# Designing a minibinder against a Peptidase A2 domain-containing protein

Our target is the Peptidase A2 domain-containing protein from Cloacimonadota bacterium, in a sequence that may be one domain of it.

Target sequence: MTVEGYIHQDGTPFIDVLLEIPNFRIRRKVSFLIDTGSPVTILSERDARKLKLNFKKMKIADDAIMGLGGFAETYVLQDVRLHFISNGHMIDLSLHNLFVSKAVTQDEDIINQIPSLLGRDVLRNFMLLFDEKKGTVSLQKTAQ

Starting minibinder sequence: NRRLVEALLEELRELLKEMRRFEEERAKRGGGDEEEEKADGIVFGIMMRIFFQLARIFFRFAREERRDR

Folding the sequences together gives this model.
């Protein structure tokens, strides 16, 4: 079973995912940059704002460092679901921790440039096929 | 857009400063326990991935700005 992504003009691979956050009553599409360099999946502030998530209701990922006073804060959403949809097929994954990165800047032009990242915590469930010359990227899961 | 390129550069500098401060504070704690060290590593890793995204975006717009002169 194959779920197709797309490649941005700059060669960067992306995939659309239906993100479900039951505790916040959210079930919305988010476009993720496919990032093999990230061990974890990260929702950007841009996308958190589009989902109307309230940062004050999220758990902070590292309480031991909060005393440093508002650095680029990292939050976590727990027990989310990811739905990968292609041609009448759907692959559903549970993700224990979805990290949310709040930007250090308040400049909305910069915030709006930073994509959400699909990391290896999710990607390990798939074979990633990336062919920049053909302009194709996909995630493939073996039927079990 | 020259303003966006300059703002991105400044944000890269600020994030790098915060990443350095983060690592300095981790060193002062002496590593902590296993759960605390794992959480610290994840947070730093996230800062690093965001830094790389800002850098990618900066170079894309800086290249476009240079061509538009």
């Amino acid at each position: 079973m194959t779920v197709e992504g797309y490649i941005h003009q700059d060669g960067t691979p992306f995939i659309d995912v239906l993100l479900e956050i039951p505790n916040f009553r959210i079930r919305r599409k988010v476009s993720f940059l496919i990032d093999t360099g990230s061990p974890v999946t990260i929702l950007s502030e841009r996308d958190a704002r589009k989902l109307k998530l309230n940062f004050k209701k999220m758990k902070i990922a590292d309480d031991a460092i909060m005393g440093l006073g508002g650095f680029a804060e990292t939050y976590v959403l727990q027990d989310v679901r990811l739905h990968f949809i292609s041609n009448g097929h759907m692959i559903d994954l549970s993700l224990h921790n979805l990290f949310v990165s709040k930007a250090v800047t308040q400049d909305e032009d910069i915030i709006n440039q930073i994509p959400s990242l699909l990391g290896r915590d999710v990607l390990r469930n798939f074979m990633l096929l990336f062919d920049e010359k053909k302009g194709t990227v996909s995630l493939q899961k073996t039927a079990q | 857009n020259r303003r966006l390129v300059e703002a991105l550069l400044e944000e890269l500098r600020e994030l790098l400063k915060e990443m350095r401060r983060f690592e300095e504070e981790r060193a002062k704690r002496g590593g902590g326990d296993e759960e605390e060290e794992k959480a610290d590593g994840i947070v730093f890793g996230i800062m690093m991935r965001i830094f790389f995204q800002l850098a990618r975006i900066f170079f894309r717009f800086a290249r476009e700005e240079r061509r538009d002169r």

The structures here come from a prediction model, and so does every effect on binding: treat them as reasonable guesses, not as measurements.

## Helix 2 beside Val40, Ile42 and Phe99

The first step is Ile46Thr. Ile46 sits in the binder's second helix, and its side chain rests against the target's Val40, Ile42 and Phe99, all nonpolar. The mutation puts a smaller, partly polar side chain there. It is predicted to destabilize the complex by a wide margin, so the starting design remains the incumbent. The model doesn't settle on a position for Thr46. The likely reason is lost greasy contact: threonine is too small and too polar to replace isoleucine among these neighbors.

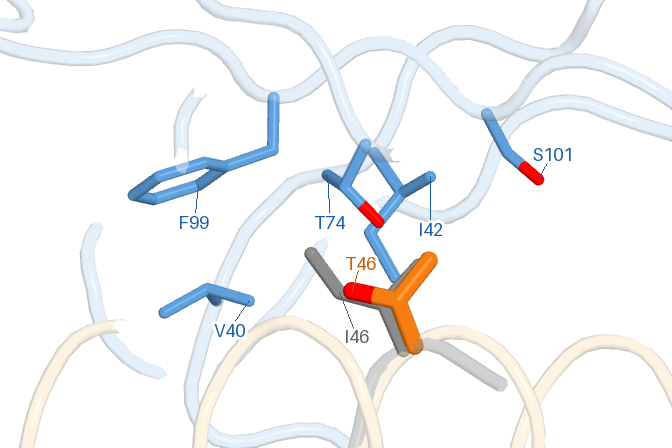
Close-up of Ile46Thr, with the old side chain in gray, the new one in orange and the target's Val40, Ile42, Thr74, Phe99 and Ser101 in blue. The close-ups each come from a single predicted structure, whose polar contacts are dashed; only those that persist from model to model count as bonds in the text.

## Toward the two ends of helix 1

Next comes Arg29Gln, near the end of the binder's first helix. Arg29 lies along the target's Ile65. Glutamine removes the positive charge and shortens the side chain. In the prediction the two designs are level, and the incumbent stays. Gln29 makes only slight contact with the target's Leu68. Arg29 had no charged partner in the incumbent's interface, which may be why losing its charge costs so little.

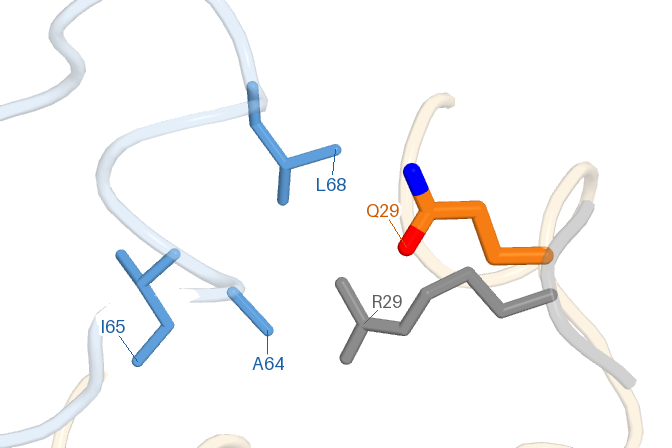
Close-up of Arg29Gln, with the target's Ala64, Ile65 and Leu68.

At the other end of the same helix, the step is Leu4Gln. Leu4 lies against the target's Asp109, and the mutation swaps a nonpolar side chain for a polar one of similar length. The variant comes out behind in the prediction and is set aside. Gln4 holds no steady contact with the target, although the binder's Glu11 gains a hydrogen bond to the target's Thr105. That new bond evidently doesn't make up the difference. Glutamine, which is at ease in water, probably has less reason than leucine to stay at the interface.

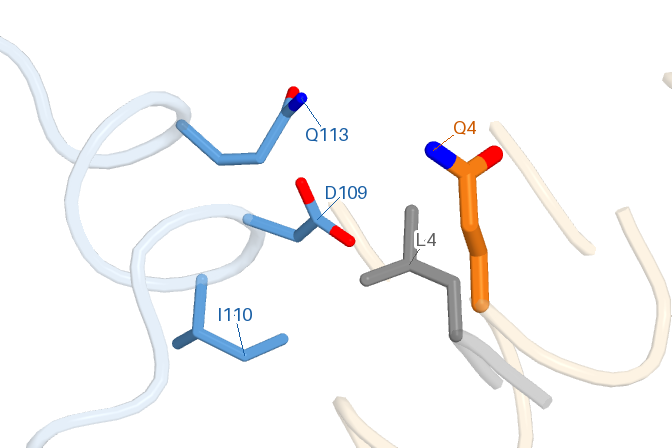
Close-up of Leu4Gln, with the target's Asp109, Ile110 and Gln113.

## Toward the two ends of helix 2

Ile57Gln moves us to the later part of helix 2, where Ile57 leans on the target's Gln113. Glutamine offers polar chemistry to a polar neighbor. The prediction sees no real difference between this variant and the incumbent, which therefore stays. Gln57 keeps the contact with Gln113 and adds a hydrogen bond to its backbone. Elsewhere, the binder's Glu36 loses its contact with the target's Ala64, and Arg60 loses its salt bridge with the target's Asp10. The new bond and these losses may roughly cancel.

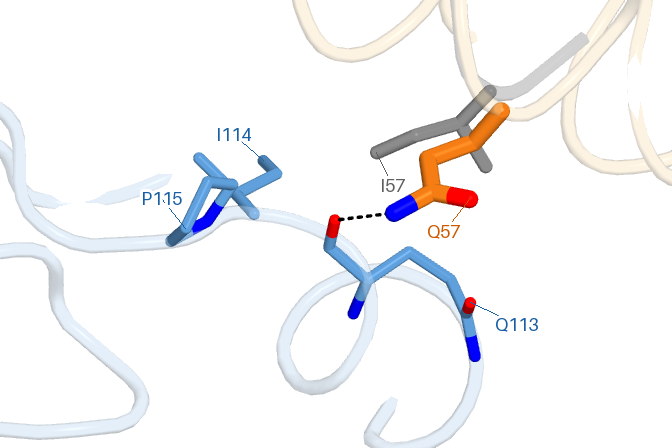
Close-up of Ile57Gln, with the target's Gln113, Ile114 and Pro115.

Glu36 is itself the next position, near the start of helix 2, where it touches the target's Ala64. Glu36Ser replaces a long, negatively charged side chain with a short, neutral one. The mutation is predicted to stabilize the complex, and it is carried forward: the incumbent now has Ser36. Yet Ser36 makes no steady contact with the target, so the contacts don't explain the gain. One cautious inference is that a charged group beside a small nonpolar alanine was contributing little.

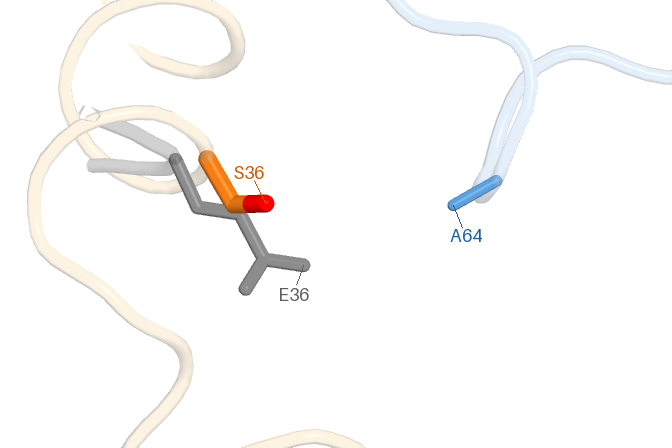
Close-up of Glu36Ser, with the target's Ala64.

## Helix 1 near Ile110 and Phe71

With Ser36 in place, we return to helix 1 for Ala7Ser. Ala7 is a small nonpolar residue set against the target's Ile110. Serine is nearly the same size but carries a hydroxyl group. This is a poorer predicted binder, and the incumbent holds. Ser7 has only light contact with the target's Asp107 and Ile110. A hydroxyl group next to isoleucine probably pays a price for leaving water and gets little back.

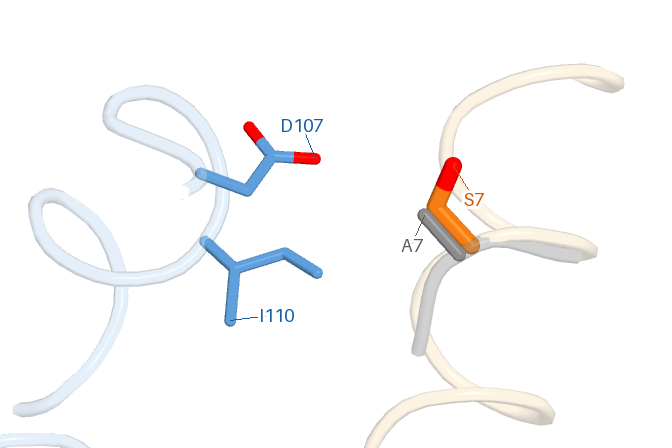
Close-up of Ala7Ser, with the target's Asp107 and Ile110.

Further along the helix is Glu25Ala. In the current incumbent, Glu25 just grazes the target's Phe71. Alanine removes the charge and most of the side chain. The two versions are predicted to bind about equally well, so Glu25 is kept. Ala25 has a similarly slight contact, now with the target's Ile65. A side chain that does little at the interface can probably be trimmed at little cost.

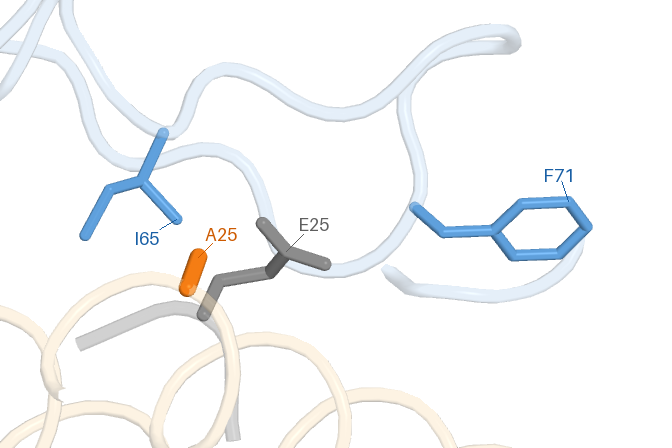
Close-up of Glu25Ala, with the target's Ile65 and Phe71.

Arg21Gln tests a neighbor on that helix. Arg21 lies against the aromatic ring of the target's Phe71, and the mutation keeps a fairly long polar side chain while removing its charge. Again the prediction calls it even, and the incumbent is unchanged. Gln21 still covers Phe71. The contact seems to depend more on reach than on positive charge.

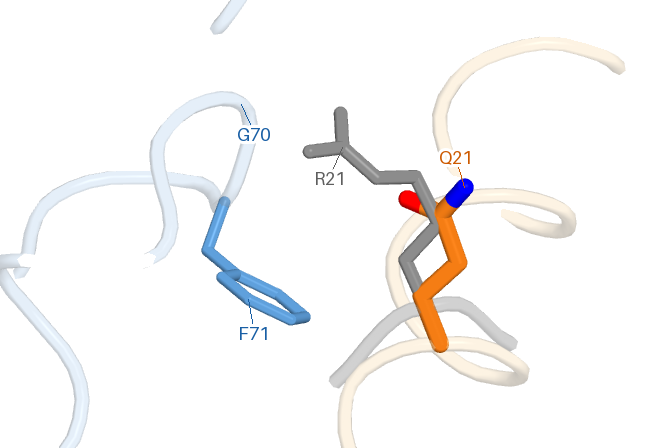
Close-up of Arg21Gln, with the target's Gly70 and Phe71.

## Along helix 2, from Ile114 to Asp10

Leu54Ser turns to helix 2, where Leu54 presses on the target's Ile114. Serine is much smaller and polar. The variant is predicted to bind more weakly, and Leu54 stays. Ser54 has only a faint contact with Ile114. Other binder residues pick up contacts: Leu15 with the target's Val104, Arg56 with Thr12 through a hydrogen bond, and Ile57 with Ile114. They don't rescue the prediction, probably because serine leaves too little nonpolar surface against Ile114.

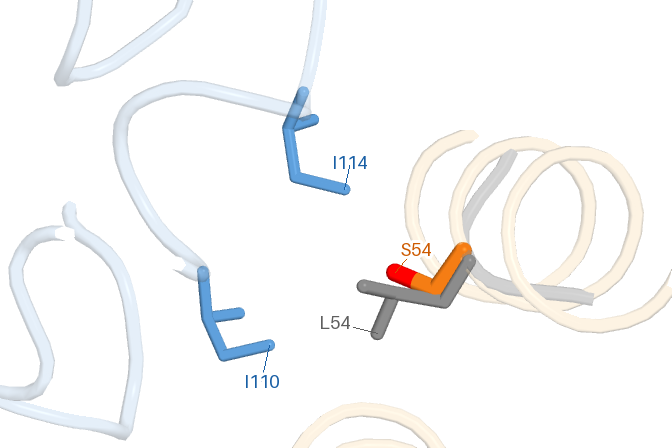
Close-up of Leu54Ser, with the target's Ile110 and Ile114.

Near the start of the helix, the step is Ala39Glu. Ala39 has slight contact with the target's Ala61 and Asp62. Glutamate adds both length and negative charge. The result is a predicted tie, and the incumbent keeps Ala39. Glu39 does reach further: it lies against Ala61 and Asp62 and hydrogen-bonds to the backbone of Asp62, while the binder's Val43 gains contact with Ala61. But it also brings its negative charge close to that of Asp62, and this repulsion may offset the added contacts.

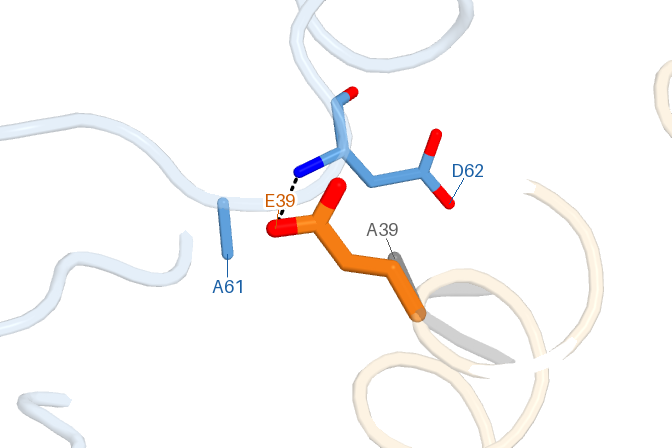
Close-up of Ala39Glu, with the target's Ala61 and Asp62.

One turn on, Val43Phe replaces a compact nonpolar side chain with a large aromatic one. Val43 sits against the target's Thr74. The mutation comes out behind in the prediction and isn't adopted. Phe43 still touches Thr74, but the surroundings shift. The binder's Phe22 trades its contacts with the target's Ile65 and Phe71 for one with Leu68, Glu11 gains a hydrogen bond to Thr105, and the binder's Asp40 is no longer close to Asp62. Phenylalanine is probably too bulky to fit here without disturbing its neighbors.

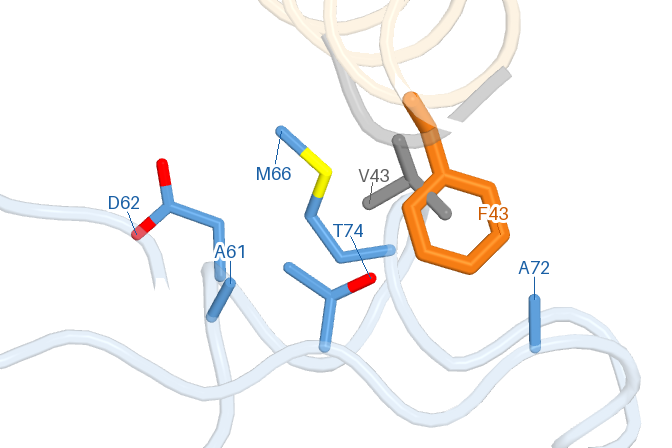
Close-up of Val43Phe, with the target's Ala61, Asp62, Met66, Ala72 and Thr74.

Arg60Asn takes us to the far end of helix 2. Arg60 contacts the target's His8 and Asp10, with a hydrogen bond to the first and a salt bridge to the second. Asparagine is shorter and neutral. It is predicted to bind worse than the incumbent, which goes on unchanged. Asn60 keeps a hydrogen bond to Asp10 but loses the contact with His8. The salt bridge goes too, as it must without a positive charge, and that is the probable cost.

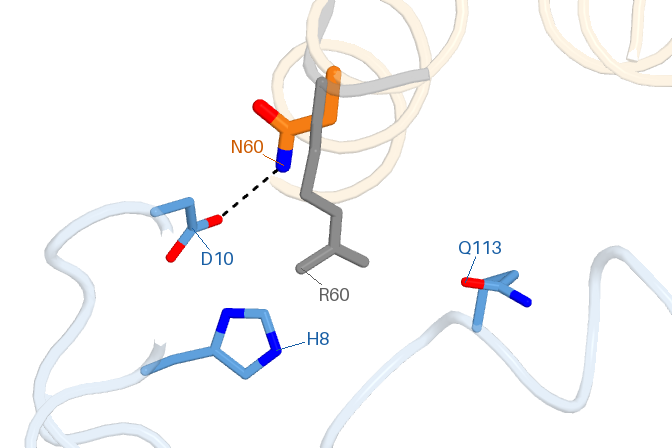
Close-up of Arg60Asn, with the target's His8, Asp10 and Gln113.

The same target aspartate is involved in Arg56Glu. Arg56 forms a salt bridge with Asp10, and the mutation reverses its charge. This is a far poorer predicted binder, so Arg56 stays. Glu56 has no steady contact with the target. Three binder contacts also vanish: Val43 with Thr74, Arg49 with Ile42, and Ile50 with Ile114. Glu11 gains hydrogen bonds to the backbone of Val104 and Thr105, and Ile46 gains contact with Thr74. The simplest inference is that a negative side chain is repelled by Asp10, where a positive one was attracted.

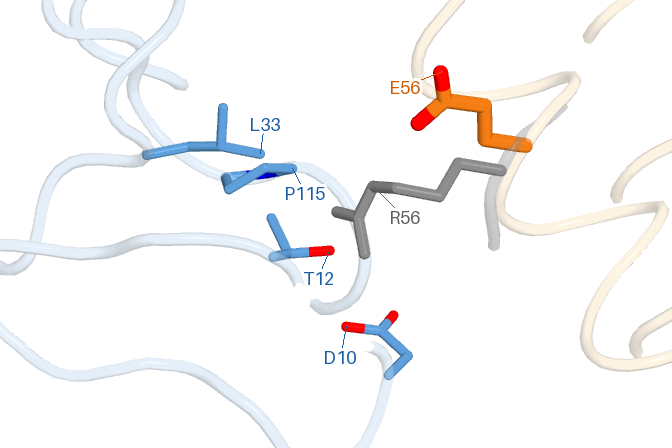
Close-up of Arg56Glu, with the target's Asp10, Thr12, Leu33 and Pro115.

## Gln53, Ala7 and Ile46

Gln53Asn shortens a side chain while keeping its chemistry. Gln53, on helix 2, lies over the target's Pro115 and Leu117. The variant falls well behind in the prediction, and the incumbent stands. Asn53 only skims the target's Leu33, Asp35, Pro115 and Leu117. Farther off, Phe22 loses Phe71, Val43 loses Thr74, and Asp40 is no longer near Asp62. Since the two side chains share the same amide group, the shorter reach is the likely problem.

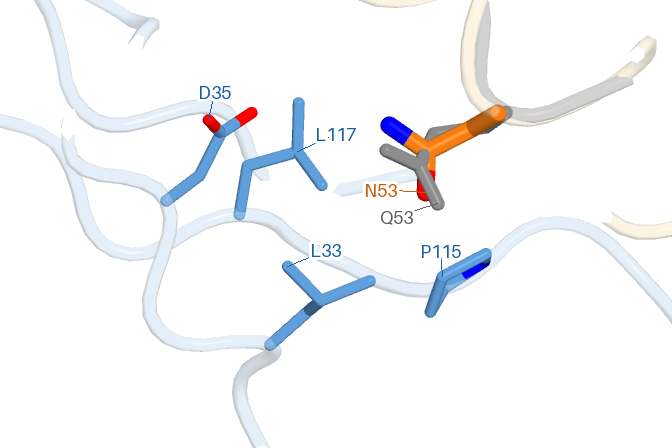
Close-up of Gln53Asn, with the target's Leu33, Asp35, Pro115 and Leu117.

Ala7Glu brings back helix 1, where Ala7 touches the target's Ile110. This time the replacement is long and negatively charged. It is predicted to destabilize the complex strongly, and alanine is retained. Glu7 ends up close to the target's Asp107, and the contacts of Phe22 with Phe71 and of Val43 with Thr74 are lost. Repulsion between two negative charges is the likely reason.

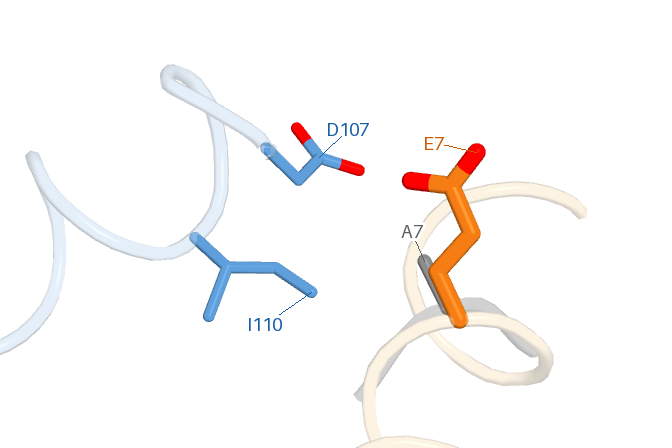
Close-up of Ala7Glu, with the target's Asp107 and Ile110.

Ile46Gln revisits the residue set among the target's Val40, Ile42 and Phe99. Glutamine is long enough to reach them, but polar. The prediction puts it far behind the incumbent, and Ile46 remains. As with threonine, the model finds no reliable placement for the new side chain. Because glutamine isn't short, polarity looks like the shared difficulty.

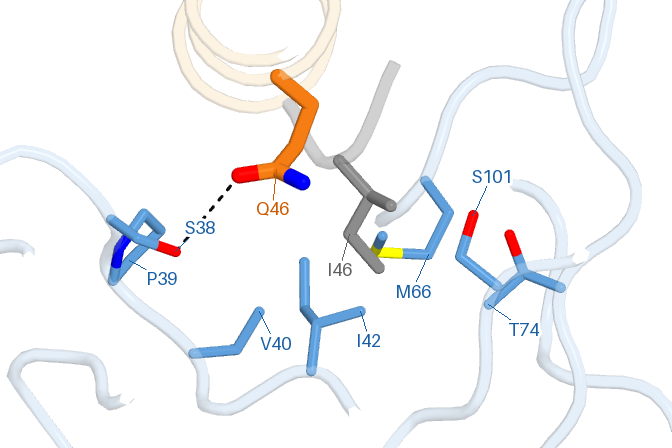
Close-up of Ile46Gln, with the target's Ser38, Pro39, Val40, Ile42, Met66, Thr74 and Ser101.

## Positions 39, 7 and 53

Ala39Met returns to the spot where alanine lightly touches the target's Ala61 and Asp62. Methionine is long, flexible and uncharged. It is predicted to bind more tightly, and it is carried forward, so the incumbent now has both Ser36 and Met39. Met39 lies against Ala61 and Phe99, and the binder's Arg21 gains a hydrogen bond to the backbone of the target's Gly69. The added nonpolar contact, without glutamate's charge, probably accounts for the gain.

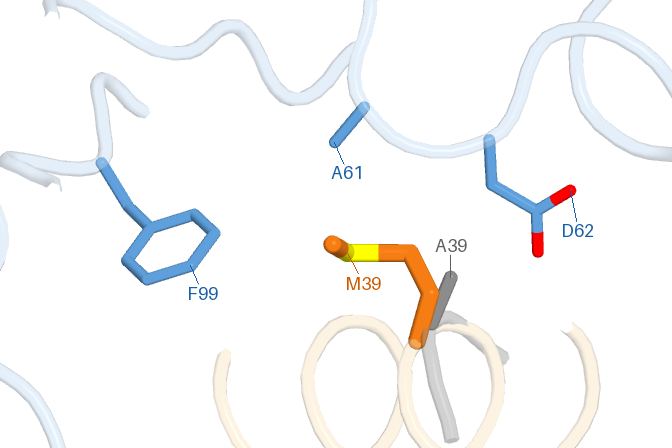
Close-up of Ala39Met, with the target's Ala61, Asp62 and Phe99.

Ala7Lys is tried on this updated incumbent, in which Ala7 makes slight contact with the target's Asp107 and Ile110. Lysine is long and positively charged. It comes out even with the incumbent in the prediction, so alanine stays. Lys7 touches both residues and forms salt bridges with Asp107 and Asp109. Its charge suits this acidic patch, but the benefit may be spent on holding a long, flexible side chain in place.

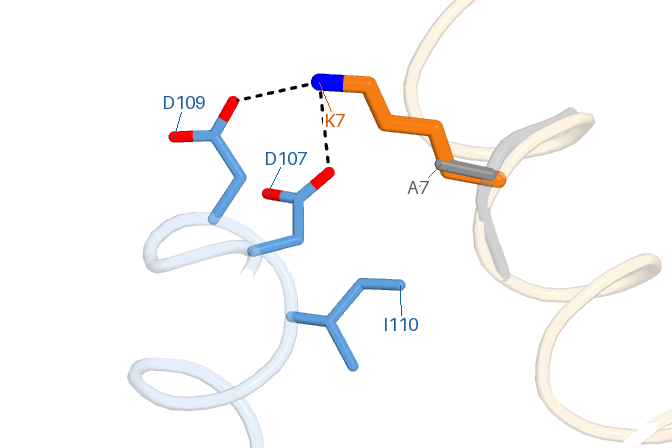
Close-up of Ala7Lys, with the target's Asp107, Asp109 and Ile110.

Gln53Tyr puts a bulky aromatic ring where Gln53 now rests on the target's Leu117. The mutation is predicted to bind much worse, and it is rejected. Tyr53 finds contact with Leu33 and Pro115, but the binder's Arg56 loses its salt bridge with Asp10, and Arg60 loses its contact with the same residue. The ring is probably too large to fit without disturbing those arginines.

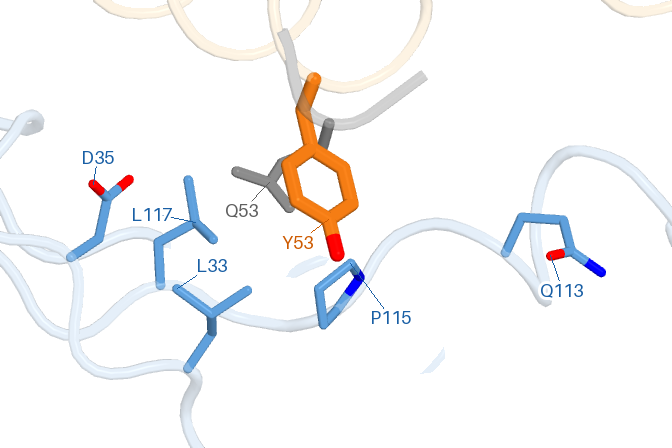
Close-up of Gln53Tyr, with the target's Leu33, Asp35, Gln113, Pro115 and Leu117.

The best design overall is therefore the starting minibinder with Glu36Ser/Ala39Met, predicted to bind far better than the start.

Final minibinder sequence: NRRLVEALLEELRELLKEMRRFEEERAKRGGGDEESEKMDGIVFGIMMRIFFQLARIFFRFAREERRDR

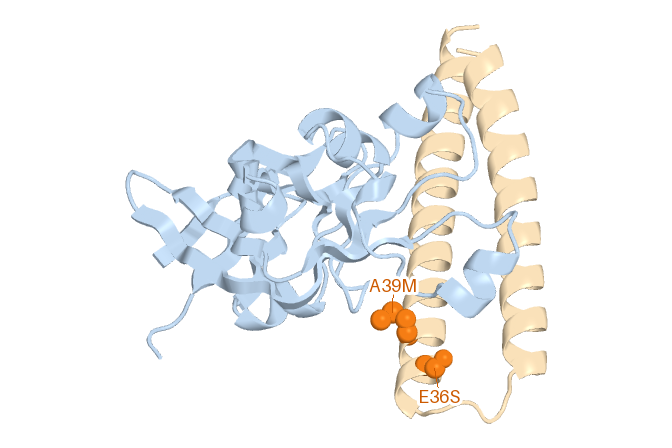
The whole final complex, with the target in pale blue, the binder in pale orange, and the side chains that differ from the start, Ser36 and Met39, as orange spheres.

## What this target wants from a binder

The predictions favor a nonpolar core on helix 2. Position 46 needs a side chain like isoleucine against Val40, Ile42 and Phe99; both polar replacements fail badly there. Leucine is favored at 54, facing Ile114, and at 4 on helix 1. Position 39 rewards a long nonpolar side chain that reaches Ala61 and Phe99, whereas glutamate gains nothing beside Asp62.

Near Asp10, the predictions favor arginine at 56 and 60, and a negative charge at 56 is especially costly. At position 7, beside Asp107, avoid negative charge: alanine and lysine do equally well, while serine is worse.

Size matters as well. Position 53 favors glutamine over both a shorter and a bulkier side chain, and position 43 favors valine over phenylalanine. Positions 21, 25, 29 and 57 tolerate the single changes tried, which leaves some freedom there. Serine at 36 is favored over glutamate, but the contacts don't show why, so that lesson is best held loosely.